# Substitutions in a helical minibinder against a human MAM domain

The target is a MAM domain from human MAM and LDL-receptor class A domain-containing protein 1.

Target sequence: EVCSFEKRSLCKWYQPIPVHLLQDSNTFRWGLGNGISIHHGEENHRPSVDHTQNTTDGWYLYADSSNGKFGDTADILTPIISLTGPKCTLVFWTHMNGATVGSLQVLIKKDNVTSKLWAQTGQQGAQWKRAEVFLGIRSHTQIVFRAKRGISYIGDVAVDDISFQDCSP

Starting binder, 88 residues: GKDPKLIKALKKRIKRLKRIMARLLVIASFILRVAIKLVQLATNGDDKNPEENKKLFAHLLKVGAKVEKKQRKAEAKKRATYDLLDAQ

Modelled complex:
Amino acid sequence: EVCSFEKRSLCKWYQPIPVHLLQDSNTFRWGLGNGISIHHGEENHRPSVDHTQNTTDGWYLYADSSNGKFGDTADILTPIISLTGPKCTLVFWTHMNGATVGSLQVLIKKDNVTSKLWAQTGQQGAQWKRAEVFLGIRSHTQIVFRAKRGISYIGDVAVDDISFQDCSP
Amino acid sequence: GKDPKLIKALKKRIKRLKRIMARLLVIASFILRVAIKLVQLATNGDDKNPEENKKLFAHLLKVGAKVEKKQRKAEAKKRATYDLLDAQ
Repeated sequence: EVCSFEKRSLCKWYQPIPVHLLQDSNTFRWGLGNGISIHHGEENHRPSVDHTQNTTDGWYLYADSSNGKFGDTADILTPIISLTGPKCTLVFWTHMNGATVGSLQVLIKKDNVTSKLWAQTGQQGAQWKRAEVFLGIRSHTQIVFRAKRGISYIGDVAVDDISFQDCSP
Repeated sequence: GKDPKLIKALKKRIKRLKRIMARLLVIASFILRVAIKLVQLATNGDDKNPEENKKLFAHLLKVGAKVEKKQRKAEAKKRATYDLLDAQ
């Protein structure tokens, strides 16, 4: 099953934001975006087209560097996954453009312990790139996409078409 | 009913703002690279000057914030200039 974000849906992923920050529009966080609202004077370098449809009205997930400060993080998580099979692999597409774009990490979280499986830091060019992260057998585990904000607002981390391949136990 | 002198002035302003943005981005990129290196030194246990590097890191963040403020100001002017140009 692929999450393409096209129904303005996070699918089953959720973003835990502390209650005192929910009303603060300046908090660094994940959100849904598309190309329609990009002003031609804008410098943030987020994708003008999504990966799924390669259209300006297609939706993708991005961490909006217009908000926050250097080092702020934003997490989006799966529900607890009871059990995965031995060939379970996470596949997604990422867009990381801009001289001050921050980083993207894929983490696992189990029993309040978080471990890094994959990371990508900095400029990767102005194209969607496919990533694979091997998971294998996991039990009672959450997958986390963590964006870390760079030193300026220029450069957003974006993801699209998140899927779990061969994950049946 | 276009004003050619105004159009030329607006295009010239956009070019100047693009140059300012490019210079600010170079500075921001440099600050980012140094900040990342300082984090790596601390994480890897290789920091020979931890108190001095902590002060440098705090300074880089302050300078980075000032650079970002200037980037936002220049971009706002560029967006407004495009709006004026588009109205012609």

Every structure and binding outcome here is a prediction, with no affinity measurement behind it.

The binder lays two helices across a surface made mostly of loops. Helix 1 brings hydrophobic side chains to target A99, T100, I151 and I154, and both helices meet target F70. Farther along helix 2, binder E68, Q71, R72 and E75 gather around target Y153, while the end of the helix follows the target loop from H39 to E43.

Each variant is built on the running best, initially this starting design, and compared with it.

## L32I/R79N

Binder L32 sits against target F70, T100 and I151. Binder R79 touches target H39 and G41 and forms a salt bridge with E42.

The variant ranks far worse and is set aside. It cannot be placed reliably on the target, so its contacts are unknown. Branching near the helix backbone or loss of the long, charged arginine could be responsible, but the two effects cannot be separated.

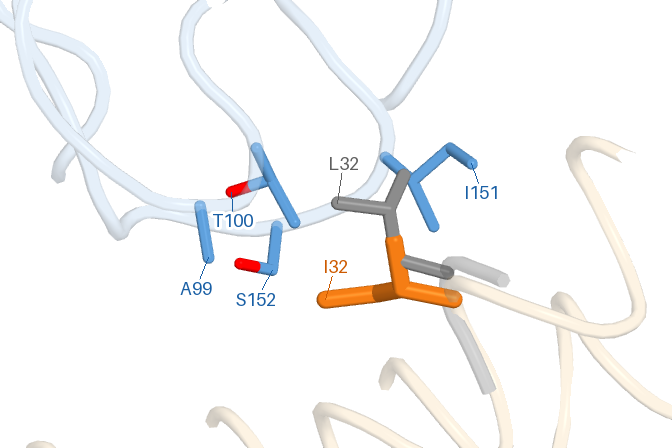
L32I near target A99, T100, I151 and S152, with the earlier binder laid onto the new pose (old side chain gray, new orange, target residues blue). The close-ups each come from a single predicted structure, whose polar contacts are dashed; a bond that most other predictions lack is treated as absent in the text.

## E68Y/Y82H

Binder E68 pairs with target R149, touches S152 and Y153, and hydrogen-bonds to the Y153 backbone. Binder Y82 rests on target H40 and G41.

The predicted effect is strongly negative, and neither substitution is kept. No dependable binding geometry emerges. Replacing a well-connected carboxylate with a bulky ring is a plausible cause, though the smaller ring at 82 may also matter.

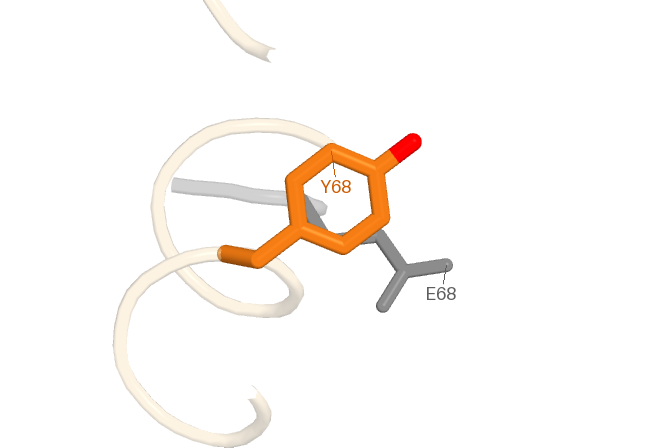
E68Y, with the earlier binder laid onto the new pose and no target residue close enough to draw.

## L32N/K78L

Binder L32 offers only nonpolar contact to target F70, T100 and I151. Binder K78 lies against target G41 and forms a salt bridge with target E43.

This pair ranks far better and becomes the running best. N32 still touches target T100 and I151 and now hydrogen-bonds to the backbones of V101 and I151, while L78 only grazes G41. Binder I36 and V39 gain contact with target F70, and I36 also reaches T121, although some contacts elsewhere lapse, including binder E68's backbone hydrogen bond to target Y153.

Loops often leave backbone groups free to pair with an amide, making N32 an attractive explanation. Neither substitution is tested alone, however, so the credit belongs to the pair.

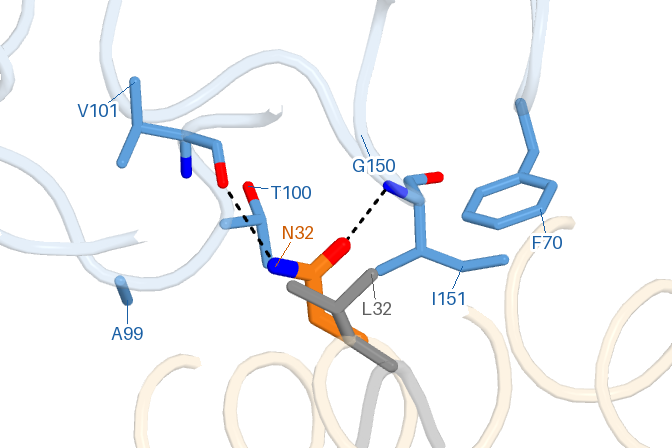
L32N among target F70, A99, T100, V101, G150 and I151.

## A28L

Binder A28, on helix 1, makes only glancing contact with target T100 and I151.

Leucine is predicted to impair binding, so alanine stays. L28 brushes more of the target without settling against it. Meanwhile binder I31 loses target I151, binder L61 shifts from target F70 to I151, and binder E68 loses its salt bridge. The extra bulk probably disturbs how the helices sit.

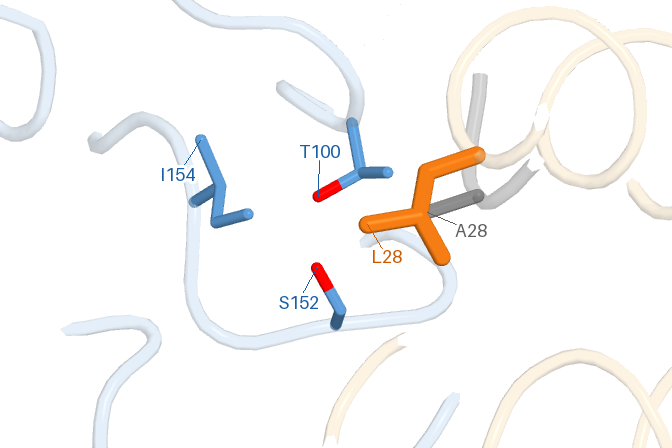
A28L beside target T100, S152 and I154.

## T43E

Binder T43, on helix 1, has no consistent contact with the target.

The variant ranks slightly better and is carried forward. The new glutamate forms a salt bridge with K148 on a target strand. Its greater reach, its charge or its better fit to a helix could each account for the small gain.

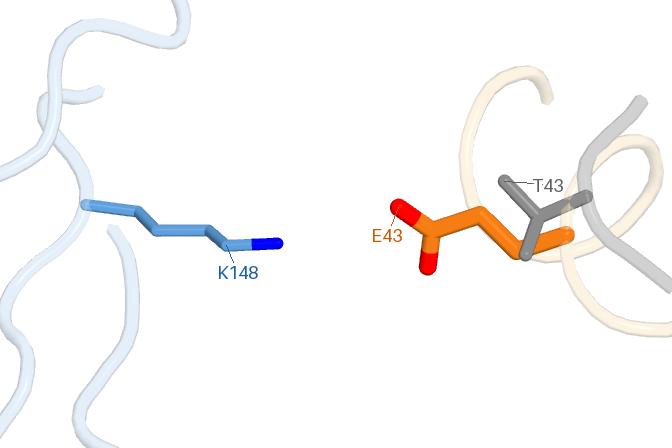
T43E with target K148.

## D3N

Binder D3 lies in a loop near the N-terminus, with no lasting target contact.

The ranking is essentially unchanged, and D3 is retained. Asparagine does not engage the target either, so the charge here seems to matter little.

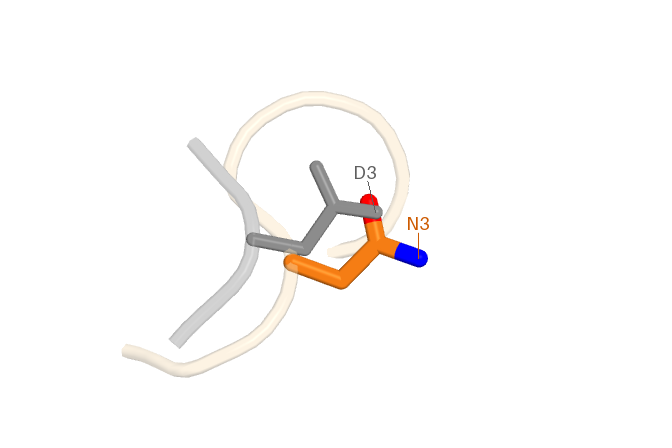
D3N, with no target residue near enough to show.

## E75Q

In the running best, binder E75 touches and hydrogen-bonds to target Y153, but sits near the like charge of target E42.

The predicted effect is neutral, so glutamate remains. Q75 leaves target Y153, touches E42 and hydrogen-bonds to the G41 backbone. Relief of repulsion and the new contacts may roughly offset what is lost.

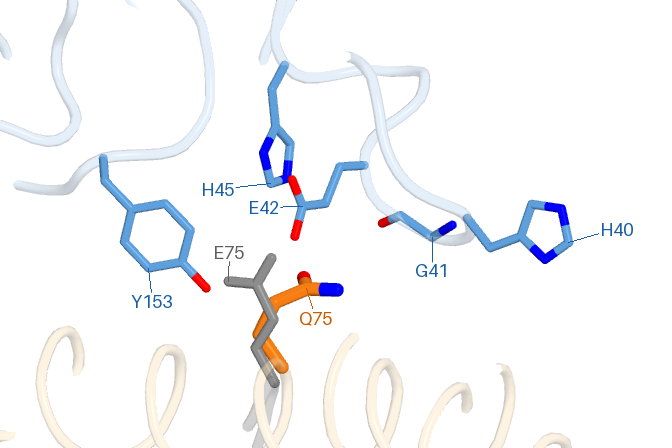
E75Q with target H40, G41, E42, H45 and Y153.

## A35M

Binder A35 sets its methyl group against target F70.

Methionine ranks slightly worse and is dropped. It touches both F70 and I151 of the target, and a few contacts appear elsewhere, but binder L61 loses F70. The long side chain may compete with helix 2 for the same ring.

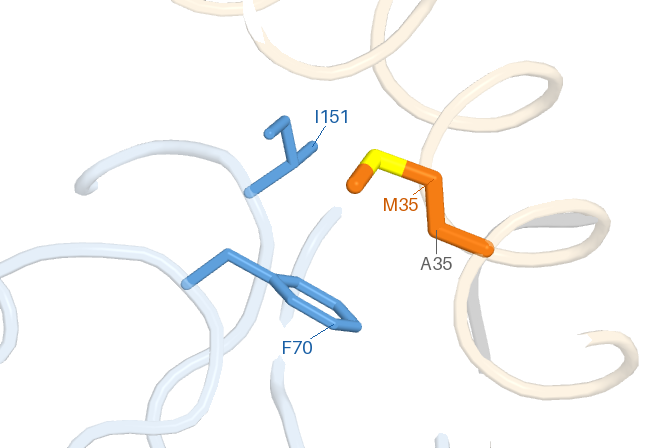
A35M next to target F70 and I151.

## N32W/R79Y

Binder N32 hydrogen-bonds to the backbones of target V101 and I151, while binder R79 touches target H39 and pairs with E42.

Together these substitutions are predicted to impair binding greatly, and the running best stands. W32 spreads over more of the target and keeps the bond to V101, but not that to I151. Y79 trades the salt bridge for a hydrogen bond to the target E42 backbone. Binder I36 and V39 both lose target F70, suggesting that tryptophan props helix 1 away. Loss of the arginine may also contribute.

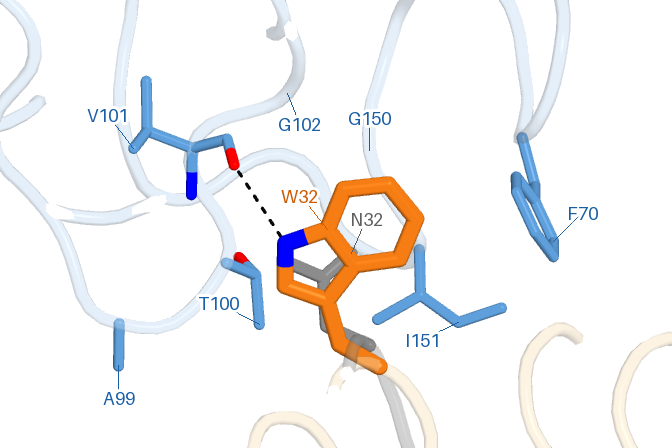
N32W amid target F70, A99 to G102, G150 and I151.

## V39D

Binder V39 is one of the helix 1 residues touching target F70.

Aspartate ranks about the same and is not adopted. It maintains that contact and adds a salt bridge to target K148, while binder Q40 hydrogen-bonds to target T121. The cost of placing a charge beside a nonpolar ring may cancel these gains.

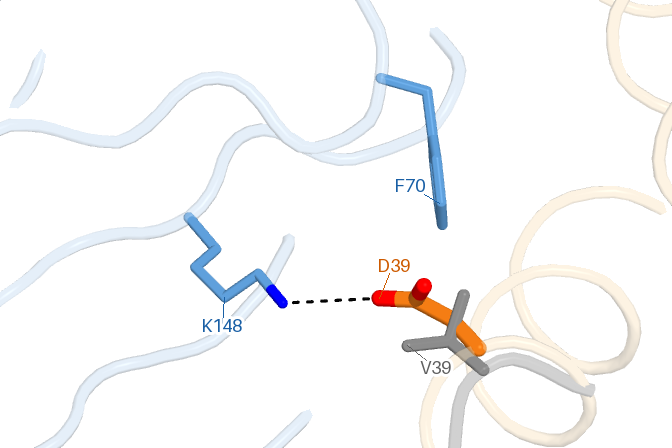
V39D with target F70 and K148.

## L61I

Binder L61 meets target F70 from helix 2.

Predicted binding hardly changes, and leucine stays. I61 touches the same ring, and a distant hydrogen bond appears between binder D86 and target H40. Either isomer seems to supply enough hydrophobic surface.

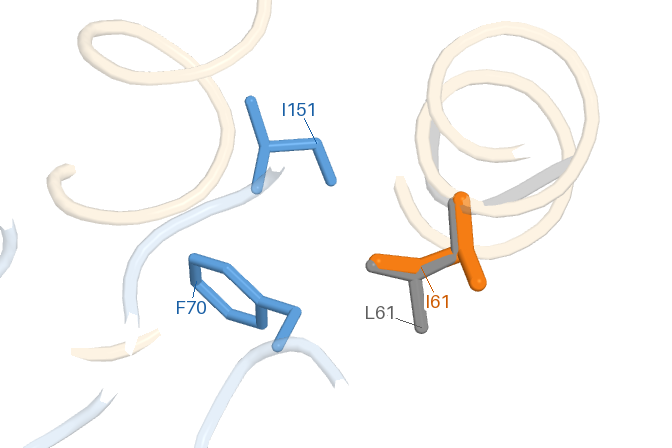
L61I near target F70 and I151.

## S29W

Binder S29, on helix 1, rests against target A99.

The variant ranks level with the running best, which keeps serine. Despite its size, W29 contacts only that same alanine, so much of the ring presumably faces solvent. A new salt bridge from binder K18 to target E43 brings no evident benefit.

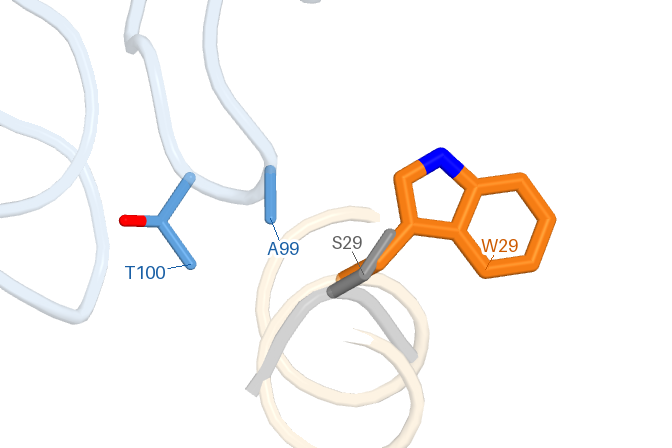
S29W beside target A99 and T100.

## S29F/A35I

Binder S29 and A35 are small residues touching target A99 and F70, respectively.

Enlarging both has no clear predicted effect, and neither change is kept. F29 stays on target A99, while I35 reaches F70 and I151. Unlike methionine, isoleucine leaves binder L61 on target F70. Position 35 may therefore accept compact bulk, although the accompanying substitution clouds that reading.

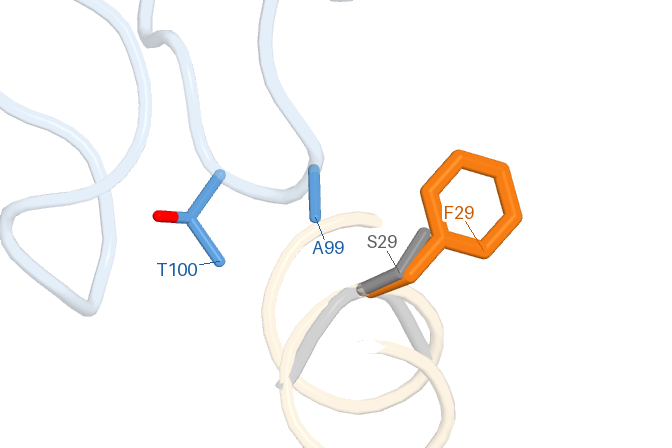
S29F with target A99 and T100.

## L25A

Binder L25 makes hydrophobic contact with target A99 and I154.

The predicted effect is slightly positive, and this variant becomes the running best. A25 only skims target A99, but binder S29 now hydrogen-bonds to that residue's backbone, and binder D86 to target H40. Trimming the side chain may let helix 1 settle more comfortably against the loop.

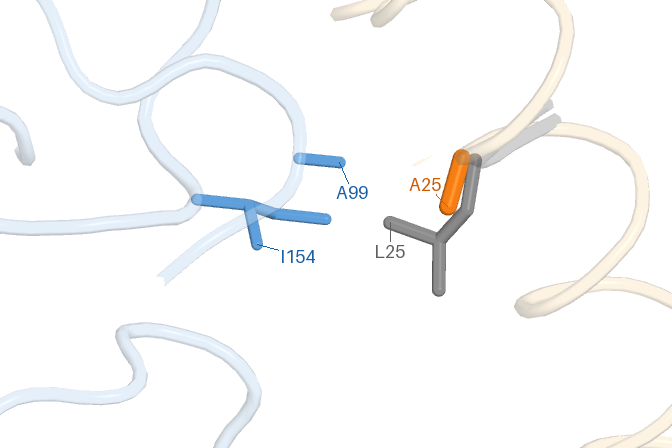
L25A near target A99 and I154.

## F57W

Binder F57, on helix 2, places its ring against target F70.

Tryptophan ranks worse, so phenylalanine is retained. W57 still touches the target ring, and the only loss is the distant hydrogen bond from binder D86 to target H40. These contacts do not readily explain the decline.

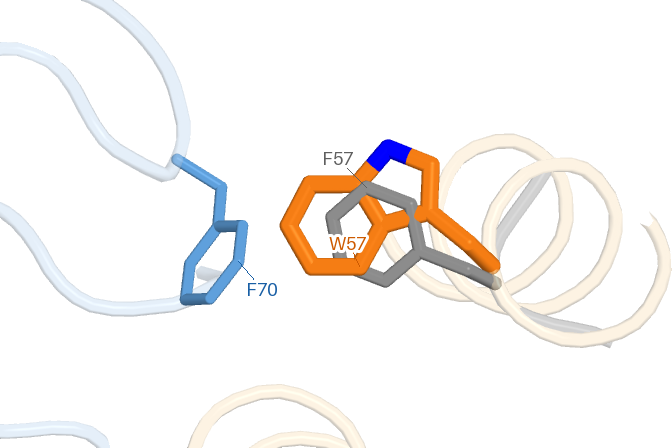
F57W with target F70.

## E43Q

Binder E43, introduced earlier, forms a salt bridge with target K148.

The ranking stays about the same, and glutamate remains. Q43 has only fleeting contact with the lysine, so the salt bridge appears dispensable. The earlier gain over threonine may owe more to length or helix preference, which glutamate and glutamine share.

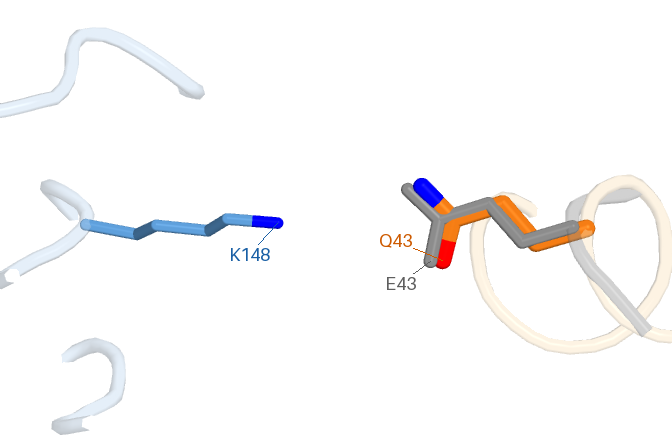
E43Q beside target K148.

## The resulting design

The overall best carries L25A/L32N/T43E/K78L. It ranks far better than the start and has a confidently predicted interface, with L32N/K78L providing the largest step.

Final sequence: GKDPKLIKALKKRIKRLKRIMARLAVIASFINRVAIKLVQLAENGDDKNPEENKKLFAHLLKVGAKVEKKQRKAEAKLRATYDLLDAQ

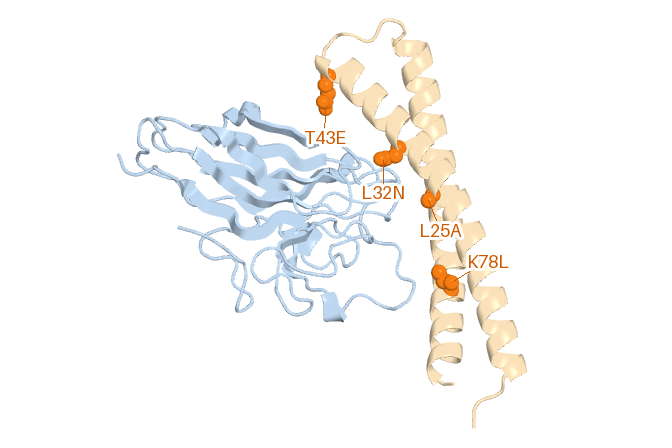
The final complex, with the target pale blue, the binder pale orange and the side chains that differ from the start as orange spheres.

## What this target wants from a binder

The predictions favor a hydrophobic cluster around target F70 and I151, supplied by binder I31, A35, I36, V39, F57 and L61. Beside it they favor asparagine at 32, bonding to the target's loop backbone, in combination with leucine at 78. Alanine is preferred to leucine at binder positions 28 and, slightly, 25. A long polar residue has a small advantage at binder position 43 and need not be charged, while position 29 tolerates serine or an aromatic ring.

On helix 2, the best-ranked design keeps E68 paired with target R149, and Q71, R72 and E75 around target Y153, though glutamine also serves at 75. Binder R79, Y82, D83 and D86 line target H39 to G41. Every variant altering 68, 79 or 82 ranks far worse, as do those with isoleucine or tryptophan at 32, but all are double substitutions, so individual blame is uncertain.

The clearest thing to avoid is extra bulk at certain close contacts: leucine at 28, tryptophan at 57 and, more mildly, methionine at 35. On this surface, touching more residues or adding a salt bridge does not by itself improve predicted binding.